# Reshaping a minibinder for a nucleotidyltransferase domain

The starting design was an 80-residue helical minibinder, modelled against a polymerase beta nucleotidyltransferase domain-containing protein from a Candidatus Acetothermia bacterium.

Target: MDLGDLERKLCRYAREKGIEALYLFGSTASGKRTPLSDVDIAVLLPEDVPEDRYLERRLEMIAELSDLLKTDEIDLVILNRAPPLLAHRVITRGKLVFVRDDIRRTRFEARAIQEYLDTKPLYELESRYMRERIKEGRFGDRS

Starting binder: SPFYSYDETLEEARKMLEKGLSPKEVYNYFRAQVKAMGLDPEELKRDLKNYGVDPDDPNVDPEKFARVMALALLIVLLAQ

The binder's second helix lay across two kinds of surface. Its Arg31 and Lys35 formed salt bridges within a cluster of target aspartates, while its Ala36 and Met37 met a hydrophobic patch around target Leu86. The binder's N-terminal loop ran past target Pro83 and Leu85, and its Met16 and Leu21 rested against target Leu55.

All structures and outcomes here were computed, and none was confirmed by experiment. Each round made one or two swaps in the parent, meaning the best design so far, and was judged against it.

## Round 1: Leu78 to Glu

Binder Leu78, in the fourth helix, had no lasting contact with the target. With glutamate there, the design ranked higher and became the parent. Glu78 found no steady partner at this stage either. Binder Pro2 gained packing against target Leu85, but the contacts offered no direct explanation.

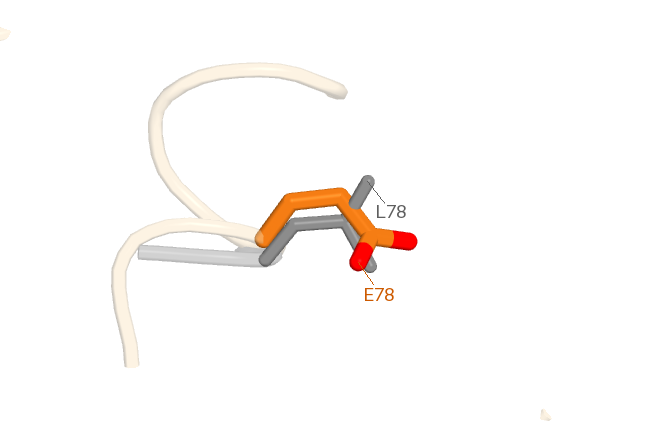
Leu78 to Glu, with the old side chain gray and the new one orange; target residues, blue in these close-ups, are too distant to appear here. These views use one predicted model apiece and draw its polar contacts as dashes; a bond that most other predictions lack is treated as absent in the text.

## Round 2: Ala36 to Phe and Met37 to Trp

In the second helix, binder Ala36 nestled against target Phe25, Val77 and Leu86, and binder Met37 against target Leu85 and Leu86. The enlarged pair ranked far lower, and the binder could not be placed reliably. The patch may have lacked room for both aromatic side chains.

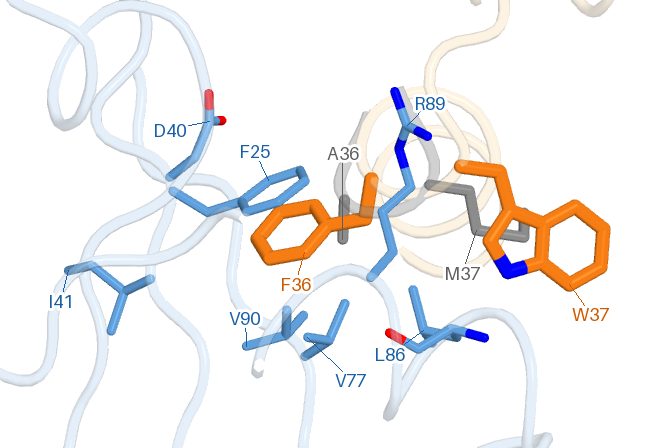
Ala36 to Phe and Met37 to Trp, near target Phe25, Val77, Leu86 and Val90.

## Round 3: Ser1 to Glu

Ser1, at the binder's tip, only grazed target Thr119. Glutamate ranked lower. It brushed target Pro84, while binder Pro2 lost its packing and backbone hydrogen bond with target Leu85, suggesting that the loop had slipped from a useful position.

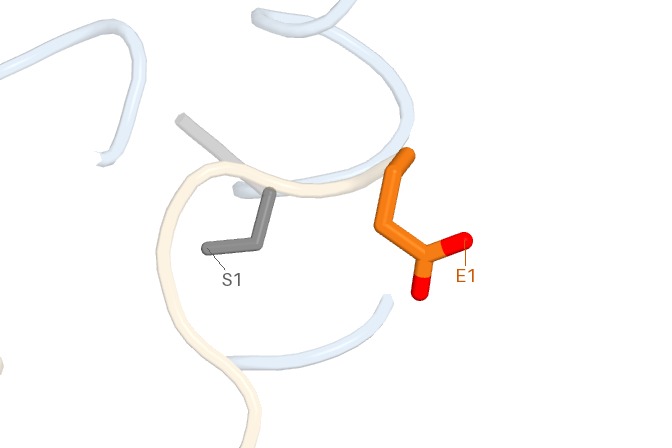
Ser1 to Glu, with the old binder overlaid on the new pose and no target residue near enough to draw.

## Round 4: Tyr4 to His and Ala32 to Leu

Binder Tyr4 leaned on target Pro83, and Ala32, in the binder's second helix, sat against target Asp75. Together these swaps ranked far lower, leaving the binder's position uncertain. A weakened loop contact or a crowded helix could each have been responsible.

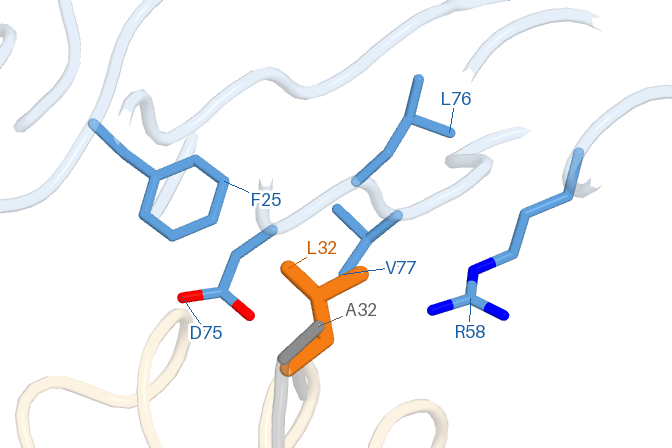
Ala32 to Leu, overlaid on the parent's pose beside target Asp75, Leu76 and Val77.

## Round 5: Lys35 to Glu

Binder Lys35 lay along target Phe25 and formed salt bridges with target Asp38, Asp40 and Asp75. Reversing its charge produced a design that ranked far lower, with no dependable placement. Glutamate probably turned attraction to the acidic cluster into repulsion.

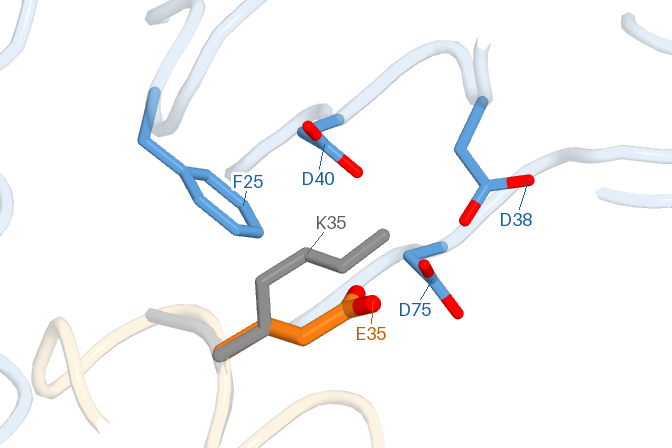
Lys35 to Glu, overlaid on the parent's pose among target Phe25, Asp38, Asp40 and Asp75.

## Round 6: Gln33 to His and Ala36 to Phe

Binder Gln33 touched target Leu86, part of the hydrophobic patch holding binder Ala36. This pair ranked lower. His33 added target Val77, and Phe36 reached further, to target Ile41, Ala42 and Val90 among others. However, binder Phe3 lost target Pro83 and Leu86, and binder Leu21 lost target Leu55. The richer local packing apparently came at the expense of the fit elsewhere.

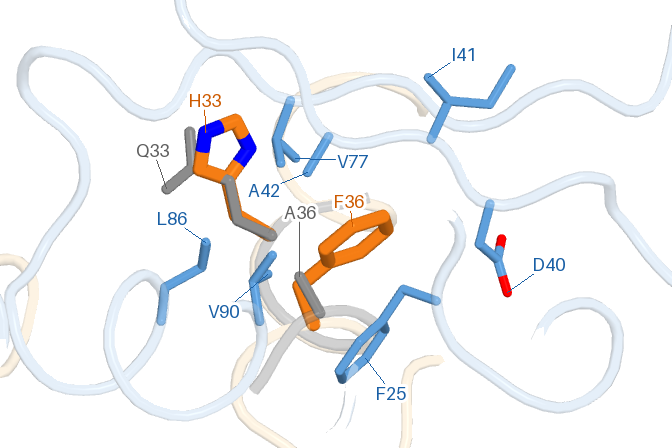
Gln33 to His and Ala36 to Phe, with target Phe25, Ile41, Ala42, Val77 and Leu86.

## Round 7: Lys35 to Ile and Ala36 to Phe

These neighbouring binder residues served different surfaces, Lys35 the aspartates and Ala36 the hydrophobic patch. The variant ranked far lower and had no well-defined pose. Since Phe36 had allowed a pose in round 6, losing the positive charge plausibly contributed, although the isoleucine was not tried alone.

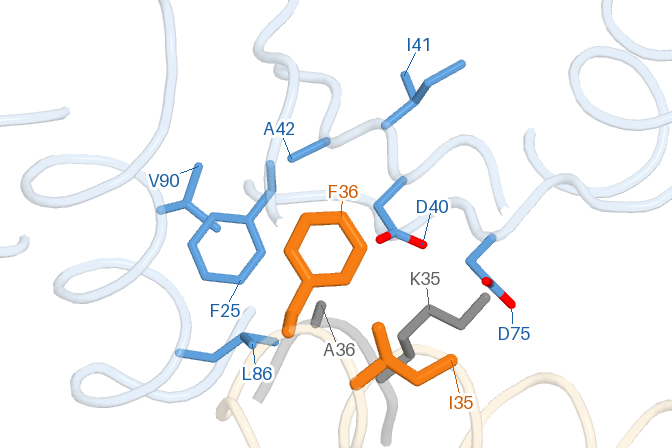
Lys35 to Ile and Ala36 to Phe, near target Phe25, Asp40, Asp75 and Leu86.

## Round 8: Leu21 to Ile and Tyr29 to Arg

Leu21, in a binder loop, touched target Leu55 and Leu59, while Tyr29, in the second helix, lay against target Arg58. The result ranked far lower, and its docking was unresolved. Placing arginine beside arginine may have caused repulsion, though isoleucine's different branching could also have mattered.

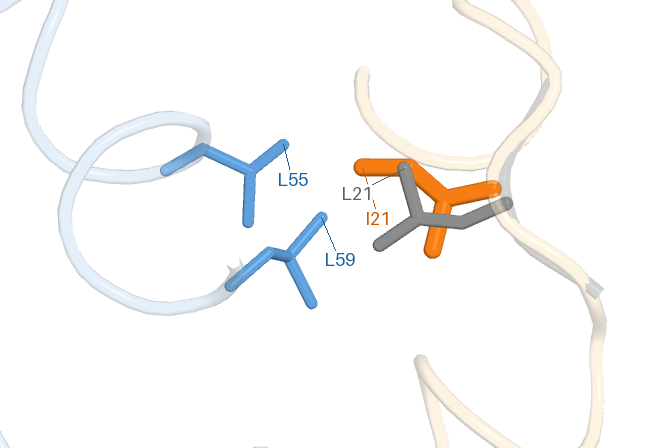
Leu21 to Ile, overlaid on the parent's pose beside target Leu55 and Leu59.

## Round 9: Ala32 to Leu

Binder Ala32, close against target Asp75, was now changed by itself. Leucine ranked far lower, with no convincing arrangement of the complex. This swap was therefore enough to reproduce the outcome of round 4, probably because the helix sat too close to the target for a large side chain.

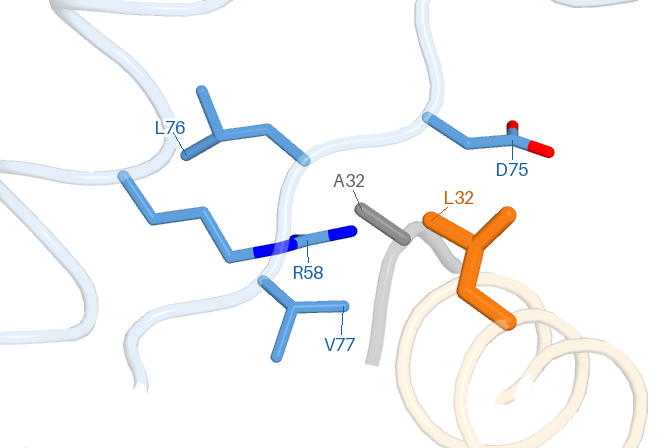
Ala32 to Leu, with target Arg58, Asp75, Leu76 and Val77.

## Round 10: Phe3 to Gly and Ala32 to Val

In the parent, binder Phe3 covered target Pro83 and Leu86, and binder Ala32 met target Asp75. The combination ranked lower. Valine was accommodated, extending to target Leu76 and Val77, but glycine only skimmed the surface. Losing the aromatic ring may have outweighed the new packing, though the two effects were not separated.

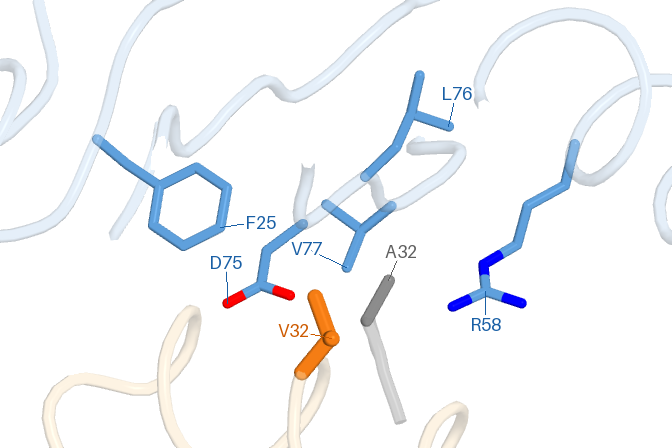
Ala32 to Val, with target Phe25, Arg58, Asp75, Leu76 and Val77.

## Round 11: Tyr4 to Thr and Ala32 to Glu

These swaps replaced the binder's ring on target Pro83 and its methyl group against target Asp75. The design ranked far lower and could not be positioned with confidence. Glutamate likely brought both excess bulk and a like charge to the aspartate, while threonine may have added to the loss.

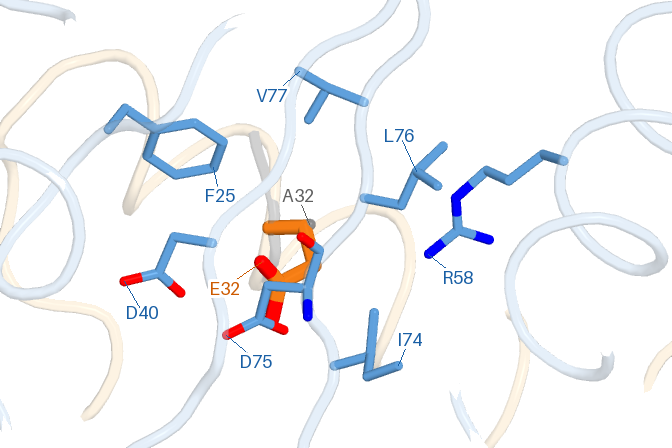
Ala32 to Glu, overlaid on the parent's pose near target Asp40, Arg58, Asp75 and Val77.

## Round 12: Tyr51 to Asn

Binder Tyr51, in the third helix, had no persistent target contact. Asparagine ranked about level with it, and the parent was retained. Asn51 likewise found no partner, consistent with a position that contributed little in this parent.

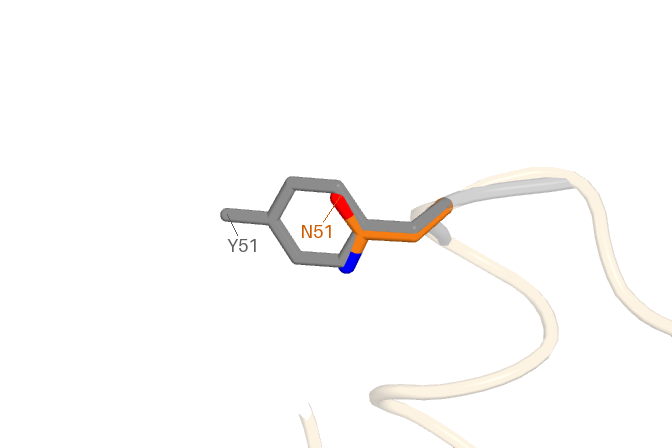
Tyr51 to Asn, with the old binder overlaid on the new pose and no target residue within drawing range.

## Round 13: Ala36 to Asp

Binder Ala36 faced the nonpolar side chains of target Phe25, Val77 and Leu86. With aspartate, the design ranked far lower and lost any reliable pose. Burying a carboxylate means stripping away its water, a cost this patch probably could not repay.

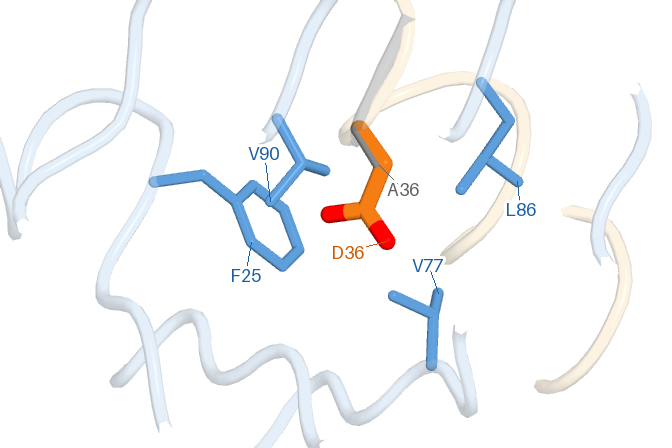
Ala36 to Asp, overlaid on the parent's pose among target Phe25, Val77, Leu86 and Val90.

## Round 14: Gly38 to Trp

Binder Gly38, just past the second helix, made glancing contact with target Arg93. Tryptophan ranked far lower, and no trustworthy placement emerged. So faint a contact hardly explained this; perhaps the turn needed glycine's backbone freedom or had no space for the rings.

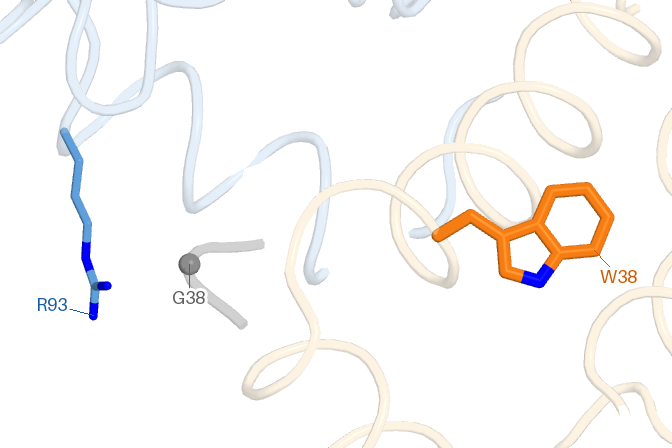
Gly38 to Trp, overlaid on the parent's pose beside target Arg93.

## Round 15: Pro2 to Met and Tyr29 to Leu

Binder Pro2 touched target Leu85 and Thr119 and shared a backbone hydrogen bond with that leucine, while binder Tyr29 rested on target Arg58. This pair ranked higher and became the parent.

Met2 kept the hydrogen bond and reached additionally to target Pro84, Tyr116, Lys120 and Tyr123. Leu29 contacted target Arg58 and Leu59, with a backbone hydrogen bond to the arginine. At target Leu55, binder Lys19 took over from Leu21. Flexible methionine may have filled space that proline could not, and leucine may have suited its nonpolar neighbour, but neither swap could be credited alone.

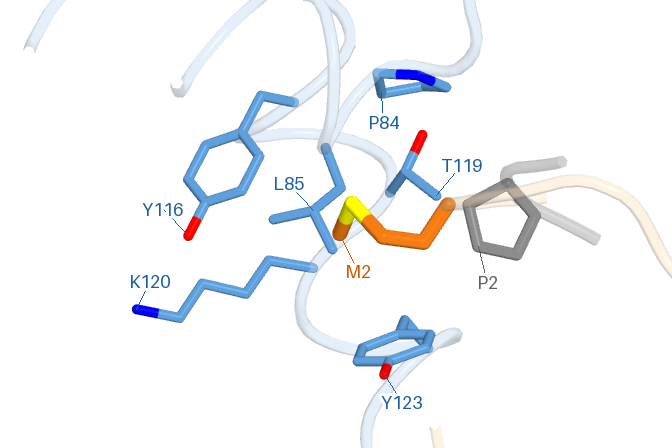
Pro2 to Met, among target Pro84, Leu85, Tyr116, Thr119, Lys120 and Tyr123.

## Round 16: Phe3 to Tyr and Asn28 to Lys

Binder Phe3 now leaned on target Pro83, and Asn28, in the second helix, just reached target Asp75. The variant ranked higher, and both swaps were carried forward. Tyr3 preserved the ring contact, while Lys28 lightly brushed target Asp72 and Asp75. Added positive charge near those acids may have helped, although no new salt bridge appeared and the contacts left the cause open.

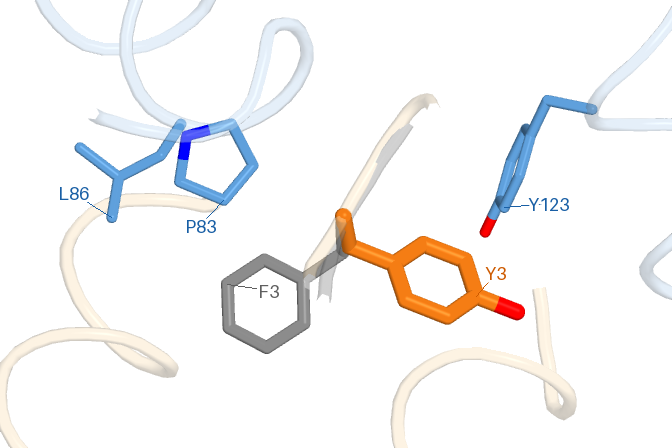
Phe3 to Tyr, with target Pro83, Leu86 and Tyr123.

## Round 17: Leu29 to Glu and Tyr51 to Ser

Binder Leu29 lay against target Arg58 and Leu59, and in this parent binder Tyr51 touched target Arg138. The double swap ranked far lower. Glu29 formed a salt bridge with Arg58 but gave up the backbone hydrogen bond and the Leu59 contact, and Ser51 had no steady partner. Binder Met2 also lost its hold on target Leu85 and Tyr116. The new charge pair seemingly could not make up for these losses.

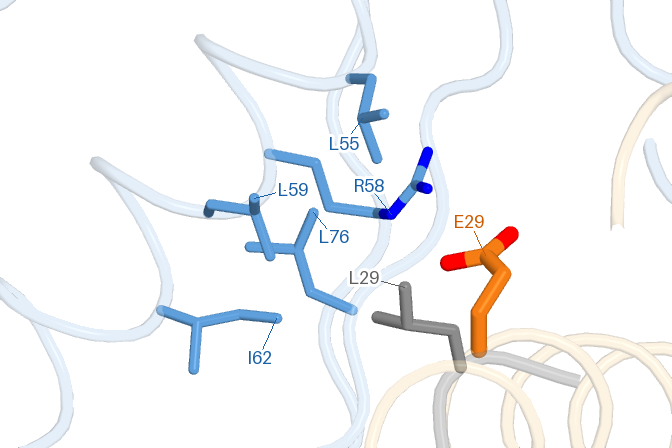
Leu29 to Glu, with target Leu55, Arg58, Leu59, Ile62 and Leu76.

## Round 18: Gln33 to Arg and Leu77 to Ala

Binder Gln33 contacted target Leu86, and Leu77, in the fourth helix, made a backbone hydrogen bond to target Tyr123. The design ranked far lower, although both contacts survived and binder Lys28 gained a hydrogen bond to the backbone of target Asp72. Arg33 sat close to target Arg58, making repulsion a likely cause, though trimming Leu77 may also have played a part.

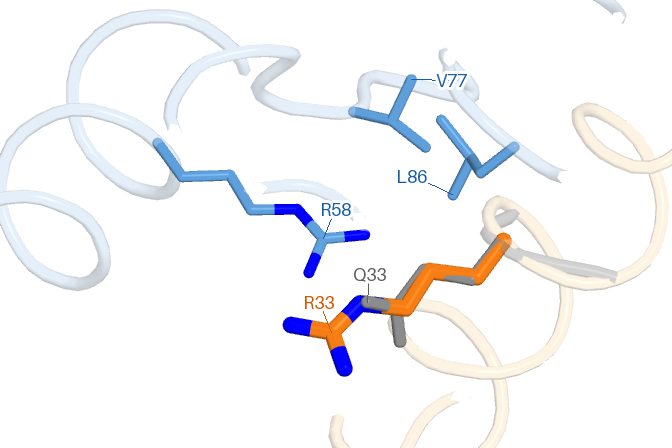
Gln33 to Arg, with target Arg58, Val77 and Leu86.

## The resulting design

The best design came from round 16 and ranked far higher than the start, with a confidently predicted interface. It carried Pro2 to Met, Phe3 to Tyr, Asn28 to Lys, Tyr29 to Leu and Leu78 to Glu.

Final binder: SMYYSYDETLEEARKMLEKGLSPKEVYKLFRAQVKAMGLDPEELKRDLKNYGVDPDDPNVDPEKFARVMALALLIVLEAQ

In this model the fourth helix also engaged the target. Binder Glu78, initially without a partner, hydrogen-bonded to target Ser127 and lay against target Met130 and Arg131, while binder Leu74 met target Met130 and Ile134.

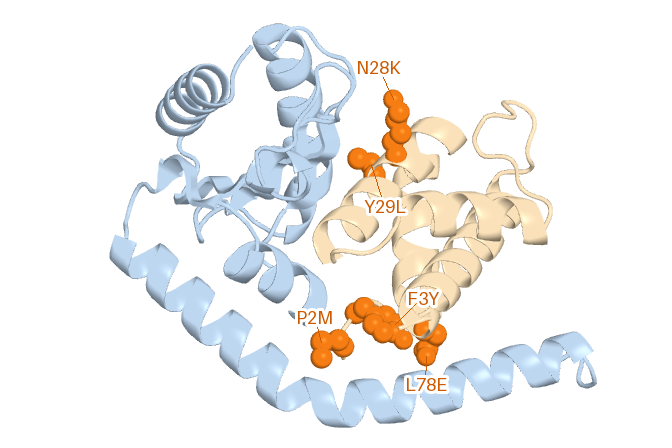
The whole final complex, with the target pale blue, the binder pale orange and the side chains changed from the start as orange spheres.

## What this target wanted from a binder

The predictions favored a second helix that presented positive charge to the target's aspartates, through Lys35 and the untested Arg31, and small nonpolar side chains at binder positions 32 and 36. Every variant that replaced either alanine ranked lower, even when it gained local contacts.

Around that core, they favored an N-terminal loop that kept its backbone hydrogen bond to target Leu85, with methionine at binder position 2 and aromatic rings at 3 and 4 against target Pro83. Glutamate was preferred to leucine at binder position 78. Binder Leu29 and Lys28 belonged to the favored set too, though like Met2 and Tyr3 they were introduced only in pairs.

The predictions argued against acids at binder positions 1, 35 and 36, leucine at 32 and tryptophan at 38. Paired swaps also cautioned against charged side chains at binder position 29 and arginine at 33, both beside target Arg58.